Design review of a minibinder against a Gossypium pentacotripeptide-repeat region

The site posed a mixed chemical problem: a binder had to cover a helical surface rich in aromatic side chains while accommodating both glutamates and lysines around its rim. The target was the pentacotripeptide-repeat region of a PRORP domain-containing protein from Gossypium.

Target sequence: MLASRKFPNLVTYLILLDGLCKSGKLEDALKIFRAMQNSGLELNITSYTIVIDGLCKVEHIEDAKELFHELSVNVLKPNVYTYAVVFNGFCKE

Starting 94-residue minibinder: SDAKLARRFRLAMRVYLKYMQVLVAELEDALANAATEESRRAISRTIREVRRKIRRARSIAKRVRDKSPPMSELRELFSGLQEAFADLLEKINQ

The two are predicted to dock like this:
């Protein structure tokens, strides 16, 4: 599906990521997320937000925490929406 | 369980604190670029207020970690944190 240097446009990628997370295929979603990172495609805050939200919804809270920390390490600036999604994800049971 | 709720509270608090620290950094940049003494005084006042809230939030997080308060207190603290976060988002959007 994903080539090493060429990916679908951003909208198609986000739809795929969201669909995998919602269907419980989180491991596949993470593999694609990491592959996109390594391909040089500029993964944006929205990509991180989708995966973090998916992790929270299946109660993989420690993984979600690690990805949220990764934003700081990679010098990505969360926007207001990102903080809201992550905060609410940690608030929910 | 009490332990699960306490863990989620601490994680949510970490998100809140991180966002508050970003706000302080932005306010410090605004202070450095302020054109009037009135603006500098207002920005400095706001920075002190935000830093005071950060210290209070850290104290609450430490208390939750160290003393494992009962579920009813955790729910009240959680509600207060959710209100503080909503207030922060509202001010940022203005």
């Amino acid at each position: 599906m994903l080539a090493s240097r060429k990916f679908p446009n951003l909208v198609t990628y986000l739809i795929l990521l969201d669909g995998l997370c919602k269907s419980g295929k989180l491991e596949d979603a993470l593999k694609i997320f990491r592959a996109m990172q390594n391909s040089g495609l500029e993964l944006n805050i929205t990509s991180y937000t989708i995966v973090i939200d998916g992790l929270c919804k299946v109660e993989h809270i420690e993984d979600a925490k690690e990805l949220f920390h990764e934003l700081s390490v990679n010098v990505l600036k969360p926007n207001v929406y990102t903080y809201a999604v992550v905060f609410n994800g940690f608030c929910k049971e | 369980s009490d332990a699960k709720l306490a863990r989620r509270f601490r994680l949510a608090m970490r998100v809140y604190l991180k966002y508050m620290q970003v706000l302080v950094a932005e306010l410090e940049d605004a202070l450095a670029n302020a054109a009037t003494e009135e603006s500098r005084r207002a920005i400095s006042r706001t920075i002190r207020e935000v830093r005071r809230k950060i210290r209070r939030a850290r104290s609450i997080a430490k208390r939750v970690r160290d003393k494992s308060p009962p579920m009813s207190e955790l729910r009240e603290l959680f509600s207060g944190l959710q209100e503080a976060f909503a207030d922060l988002l509202e001010k940022i959007n203005q």

All structures and outcomes came from computation, not from experimental measurement.

In the starting design, Leu11, Ala12, Val15 and Tyr19 of binder helix 1 lay along the target's aromatic surface, joined by Phe78, Leu81, Gln82 and Phe85 of helix 3. The binder's Lys4, Arg7 and Arg8 met the polar rim. Each round modified the baseline, meaning the best design so far, and was judged against it.

Round 1, p.Arg7Gly + p.Ala12Arg, was predicted to be damaging. Binder Arg7 had formed a salt bridge with target Glu62, and binder Ala12 had rested against target Phe87. The variant could not be placed reliably. Glycine may have weakened the helix, or arginine may have crowded a nonpolar contact, but their effects could not be separated.

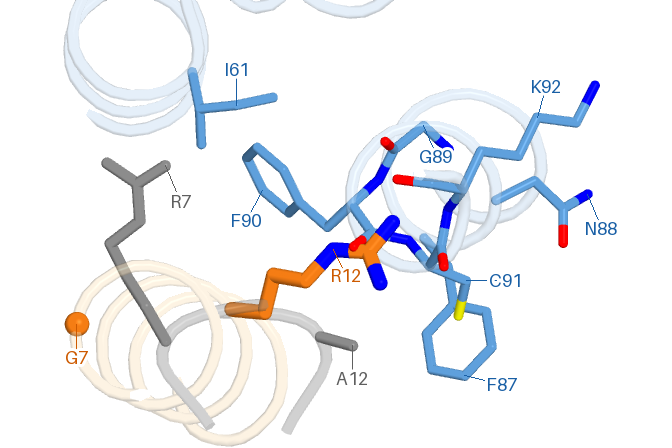
The p.Arg7Gly + p.Ala12Arg variant is laid onto the earlier pose, with old side chains gray, new ones orange and target residues, including Ile61, Phe87 and Phe90, blue. Throughout, dashed lines are the polar contacts of just the one model drawn; the text goes by what most predictions agree on, which may be fewer bonds.

In round 2, p.Tyr19Phe was computed to be favorable and entered the baseline. Tyrosine had touched target Tyr83, whereas phenylalanine reached Val80 as well. Elsewhere, binder Arg8 lost its packing against target Lys92. Removing the hydroxyl plausibly suited the ring to its largely nonpolar neighbors.

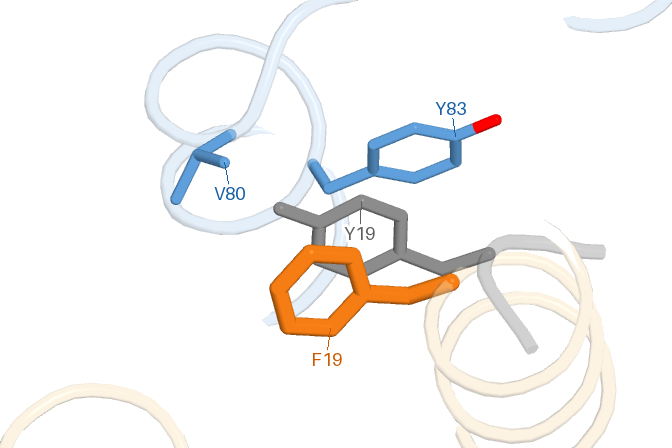
The p.Tyr19Phe substitution is shown beside target Val80 and Tyr83.

Round 3 tried p.Arg7Trp, which was computed to be unfavorable. Tryptophan could not reproduce the arginine's salt bridge to target Glu62, and no dependable binding arrangement emerged. In this background, the charge pair may have helped to locate helix 1.

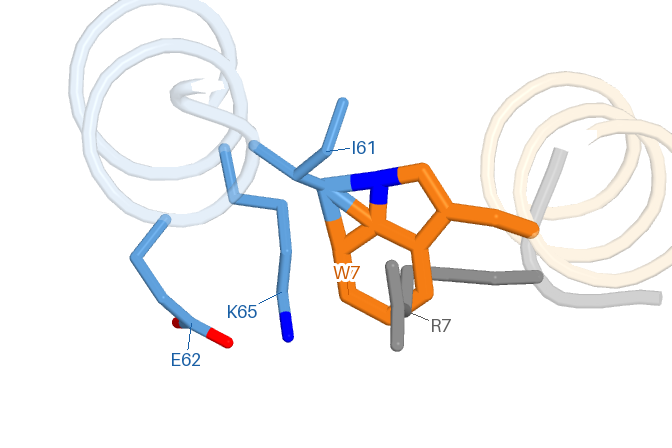
Target Ile61, Glu62 and Lys65 accompany p.Arg7Trp.

The charge reversal of round 4, p.Lys18Glu, was predicted to be highly advantageous and was carried forward. In the baseline, lysine had leaned against target Tyr83. Glutamate kept that contact, hydrogen-bonded to the tyrosine and also touched target Phe68. The gain may have reflected a better local fit, or a charge better suited to a site bordered by target Lys65 and Lys77.

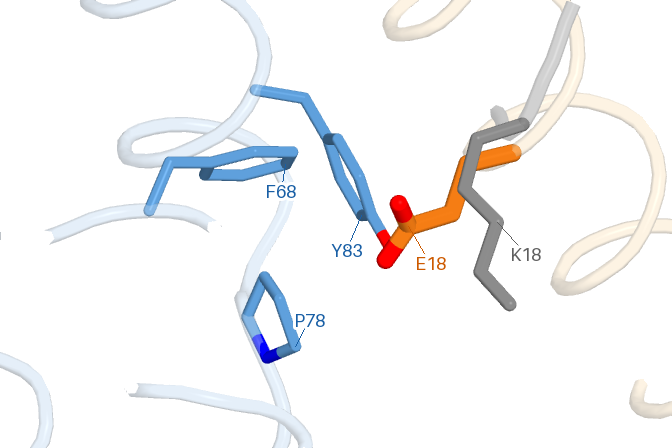
The p.Lys18Glu substitution appears with target Phe68, Pro78 and Tyr83.

In round 5, p.Gln82Trp was predicted to be severely damaging. Binder Gln82 had fitted against target Phe87 and Cys91, and the variant had no trustworthy placement. Although those neighbors were nonpolar, there was probably too little room for an indole ring.

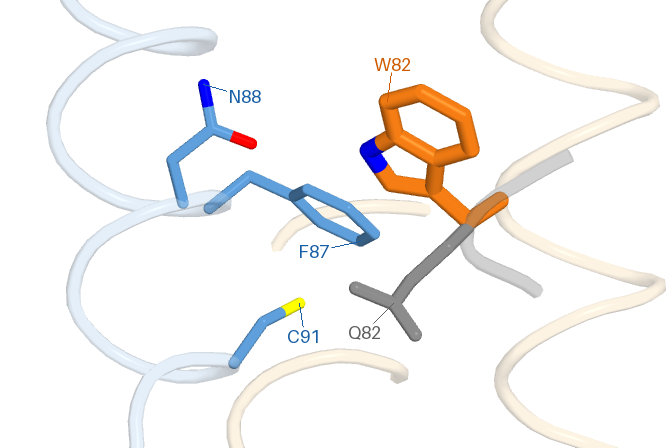
The p.Gln82Trp variant is overlaid on the earlier pose near target Phe87, Asn88 and Cys91.

Round 6 introduced p.Arg8Gln + p.Val15Arg, a pair computed to be strongly unfavorable. Binder Arg8 had contacted target Ile61 and Glu93 and hydrogen-bonded to the backbone of Lys92. Binder Val15 had nestled among target Phe68, Phe87 and Phe90. The new contacts remained uncertain. Either a shorter reach at the rim or a charge in the aromatic cluster could have been responsible.

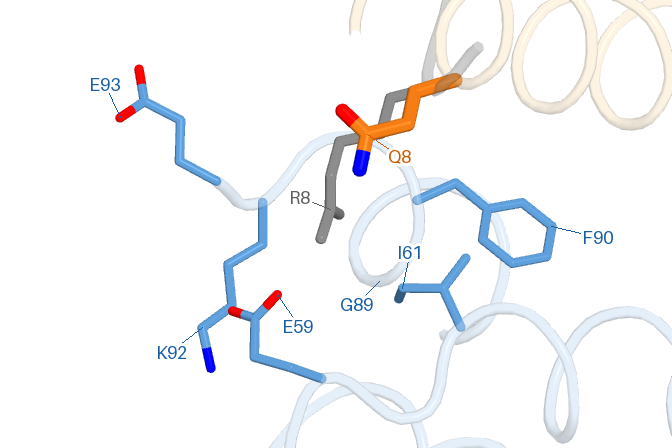
The p.Arg8Gln substitution is laid onto the earlier pose beside target Ile61, Lys92 and Glu93.

For round 7, p.Arg8Lys was predicted to be highly damaging. Lysine preserved the positive charge, yet the binder found no convincing position on the target. Charge alone therefore seemed insufficient. Arginine's longer reach and flat, hydrogen-bonding guanidinium group probably mattered near the backbone of target Lys92.

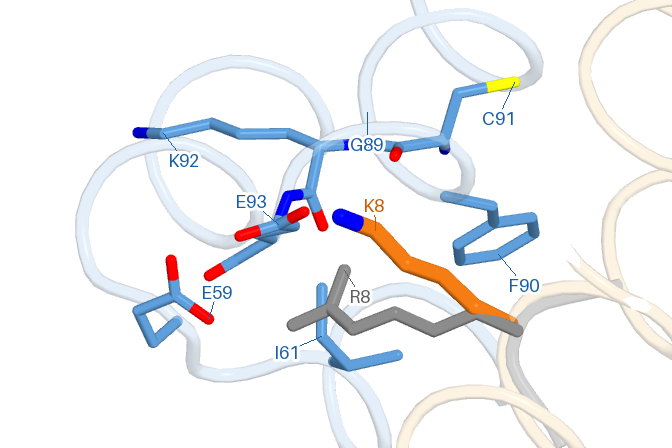
Target Glu59, Ile61 and Lys92 are drawn with p.Arg8Lys, superimposed on the earlier pose.

Round 8, p.Arg8Lys + p.Gln94Arg, was computed to be very unfavorable. Binder Lys8 hydrogen-bonded to the backbone of target Lys92 but lacked arginine's contacts with Ile61 and Glu93. Binder position 94, in a loop, made no lasting contact in either form. The binder shifted, gaining contacts with target Val86 and Cys91, while its Arg7, Leu11 and Ala12 parted from target Glu62, Lys65 and Phe87, respectively. Given round 7, the lysine was the likelier cause.

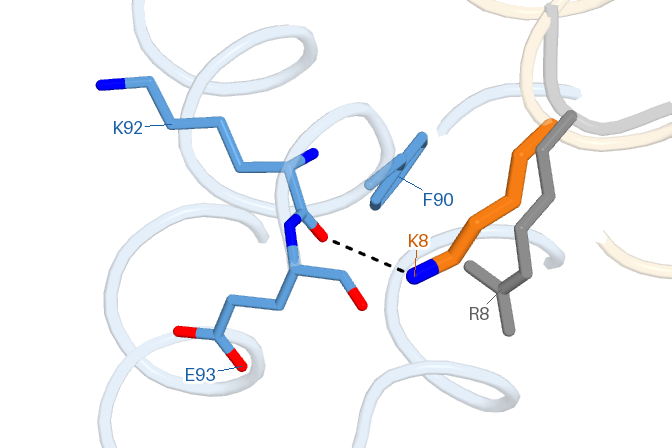
The p.Arg8Lys substitution is shown near target Phe90, Lys92 and Glu93, with the old binder laid onto the new pose.

The substitution in round 9, p.Arg8Val, was predicted to be severely damaging. No reliable complex was obtained. Valine was presumably too short to replace arginine against target Ile61 and Glu93, and its side chain could offer the target backbone no hydrogen bond.

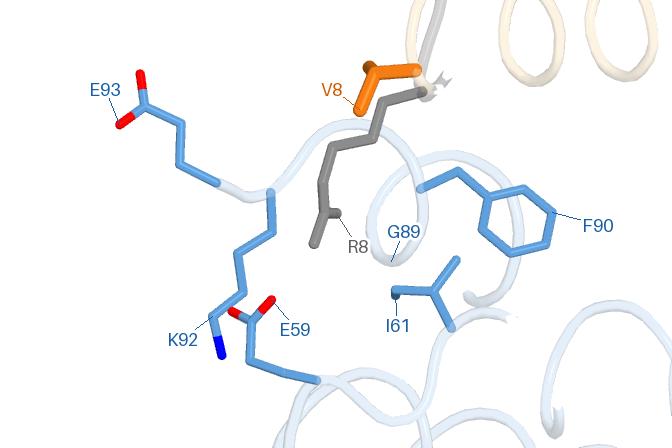
The p.Arg8Val variant is overlaid on the earlier pose near target Ile61, Lys92 and Glu93.

Round 10 brought p.Arg7Trp + p.Phe78Arg, which was predicted to be advantageous and became the baseline. Binder Arg7 had paired with target Glu62 but also sat near the like charge of Lys65. Tryptophan instead lay against target Ile61 and Glu62. Binder Arg78 kept the phenylalanine's contact with target Cys91 and added packing and a salt bridge with Glu93. Binder Ala12 gained target Phe90 and Cys91, and binder Val15 gained target Val86, while binder Arg8 and Gln82 lost target Glu93 and Phe87, respectively. The new salt bridge may have compensated for the old one, but p.Phe78Arg was never tested alone, so the credit belonged to the pair.

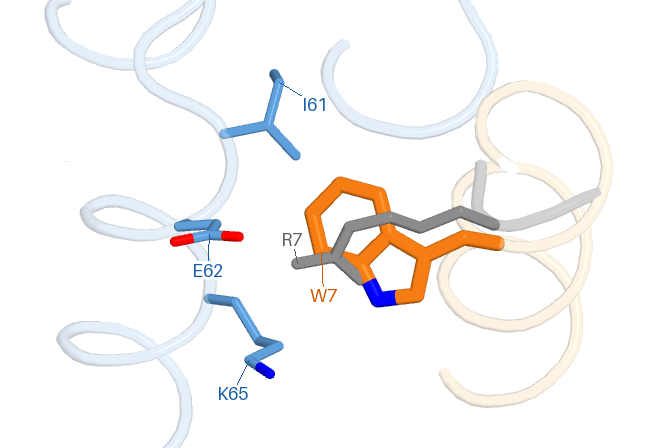
The p.Arg7Trp substitution is drawn beside target Ile61, Glu62 and Lys65.

In round 11, p.Leu11Val + p.Arg75Lys was computed to be unfavorable. Valine retained leucine's contacts with target Lys65 and Phe90, while lysine lost arginine's glancing contact with target Glu93. Binder Trp7 and Leu81 gained contacts, but binder Val15 left target Phe90, and the salt bridge from binder Arg78 to target Glu93 disappeared. These indirect losses may have explained the result, though neither substitution could be singled out.

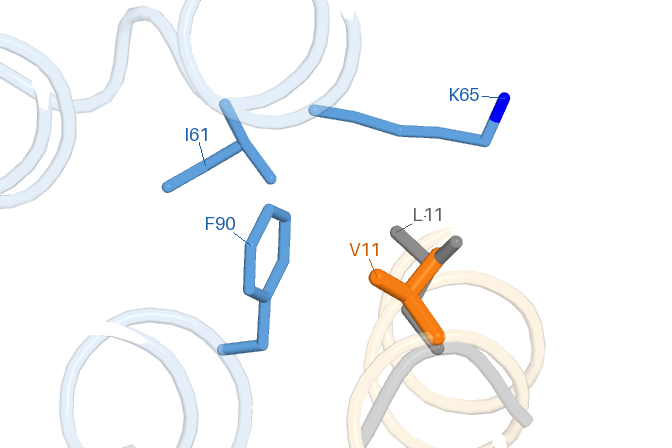
Target Ile61, Lys65 and Phe90 are shown around p.Leu11Val.

Round 12, p.Tyr16Phe, was predicted to be tolerated, with no clear change, and the baseline stood. Both rings rested against target Phe87, suggesting that the hydroxyl contributed little here.

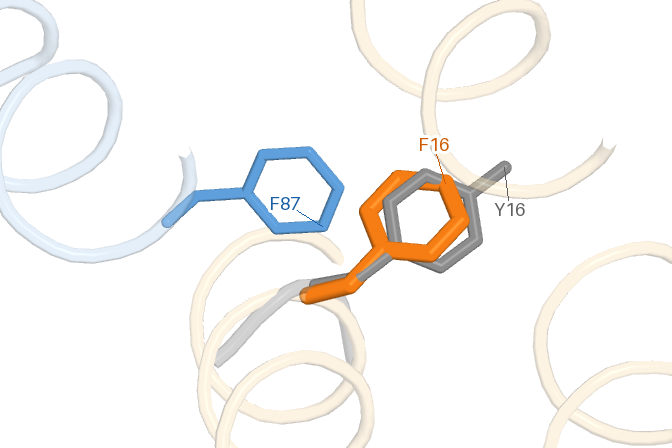
The p.Tyr16Phe substitution appears next to target Phe87.

Round 13 restored two starting residues through p.Glu18Lys + p.Phe19Tyr and was predicted to be damaging. Binder Lys18 still touched target Phe68 and Tyr83, but hydrogen-bonded to Ser72 instead of Tyr83. Binder Tyr19 touched target Val80 and Tyr83 just as phenylalanine had. The result agreed with rounds 2 and 4, while suggesting that reaching target Val80 did not alone explain phenylalanine's earlier benefit.

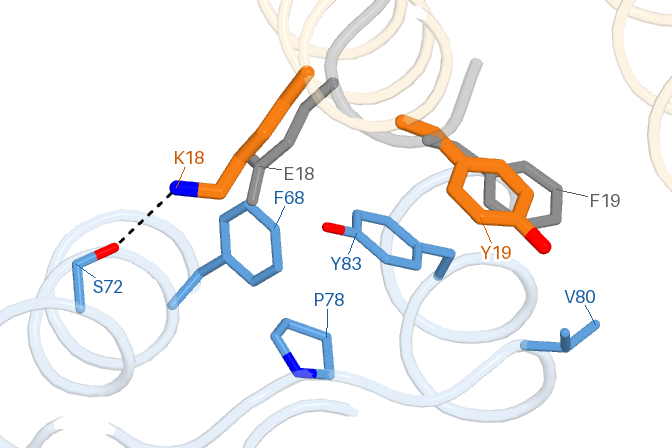
The p.Glu18Lys + p.Phe19Tyr pair is shown with target Phe68, Ser72, Val80 and Tyr83.

In round 14, p.Val22Ser was computed to be essentially neutral and was not kept. Valine had only grazed target Lys77 and Tyr83. Serine settled against that tyrosine, as did binder Val15, while binder Glu18 lost both its packing and its hydrogen bond there. Binder Arg78 also lost its packing against target Glu93. The glutamate's hydrogen bond thus appeared dispensable, or at least replaceable by nearby contacts.

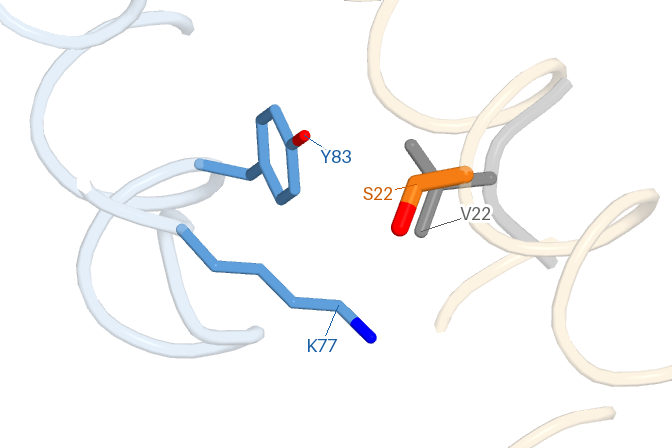
Target Lys77 and Tyr83 are drawn with p.Val22Ser.

Round 15 tested p.Ala12Phe, which was computed to be strongly unfavorable. Alanine had sat closely against target Phe87, Phe90 and Cys91, and the variant's position could not be established. As with arginine in round 1, a large side chain may have held the helix away from the surface.

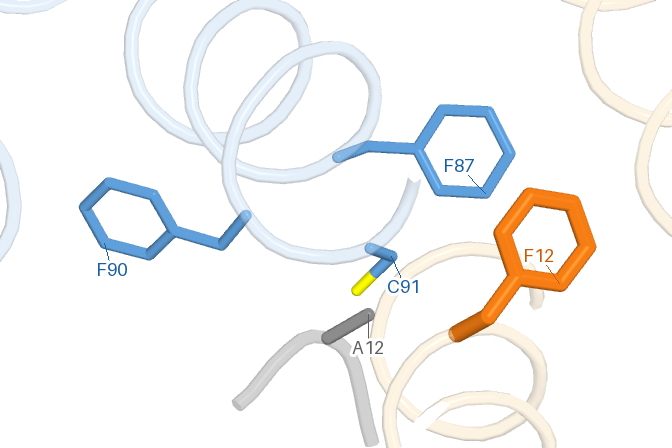
The p.Ala12Phe substitution appears among target Phe87, Phe90 and Cys91.

In round 16, p.Arg14Tyr + p.Leu81Asn was predicted to be highly damaging. Binder Arg14 had made no persistent contact, whereas binder Leu81 had lain against target Phe87. The variant yielded no credible complex. Replacing leucine with a polar residue less suited to helices was a plausible cause, but the tyrosine could not be excluded.

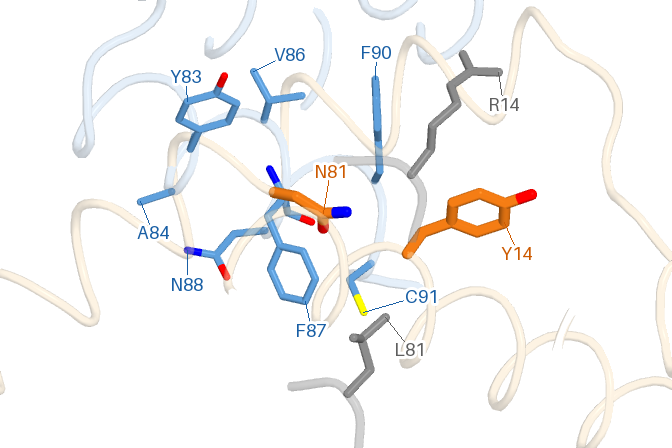
The p.Arg14Tyr + p.Leu81Asn variant is laid onto the earlier pose near target Tyr83, Phe87 and Phe90.

The best design overall was that of round 10, carrying p.Arg7Trp + p.Lys18Glu + p.Tyr19Phe + p.Phe78Arg. It was computed to be far more favorable than the start, with a confidently modelled interface.

Final sequence: SDAKLAWRFRLAMRVYLEFMQVLVAELEDALANAATEESRRAISRTIREVRRKIRRARSIAKRVRDKSPPMSELRELRSGLQEAFADLLEKINQ

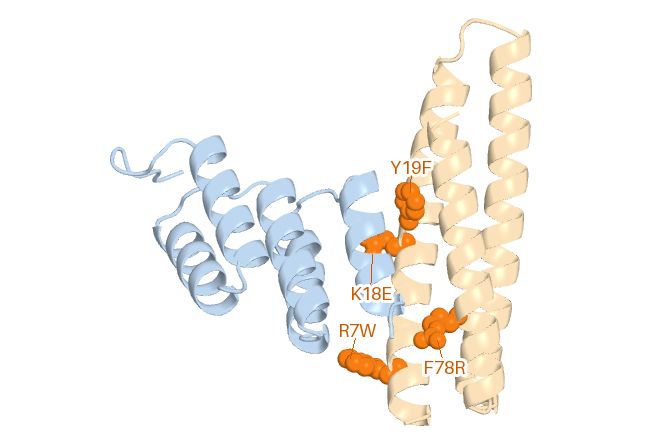
The whole final complex is shown with the target pale blue, the binder pale orange and side chains differing from the start as orange spheres.

Against this target, the predictions favored a closely fitted nonpolar center. Binder Leu11, Val15, Leu81 and Phe85 covered the target's aromatic surface, with a small alanine at position 12 and the modestly sized Gln82 alongside. Binder position 16 accepted either tyrosine or phenylalanine, position 19 preferred phenylalanine, and position 22 tolerated serine.

At the rim, the predictions favored glutamate over lysine at binder position 18, and Trp7 together with Arg78. Binder Arg8 tolerated none of the replacements tried. In the final model it paired with target Glu59, lay against Ile61 and hydrogen-bonded to the backbone of Gly89, Phe90 and Lys92. The predictions argued against shortening that arginine, adding bulk at binder positions 12 or 82, or introducing Trp7 alone. Less certainly, because they were tested only in pairs, a charge at binder position 15, a shorter side chain at 11 and a polar one at 81 also appeared worth avoiding.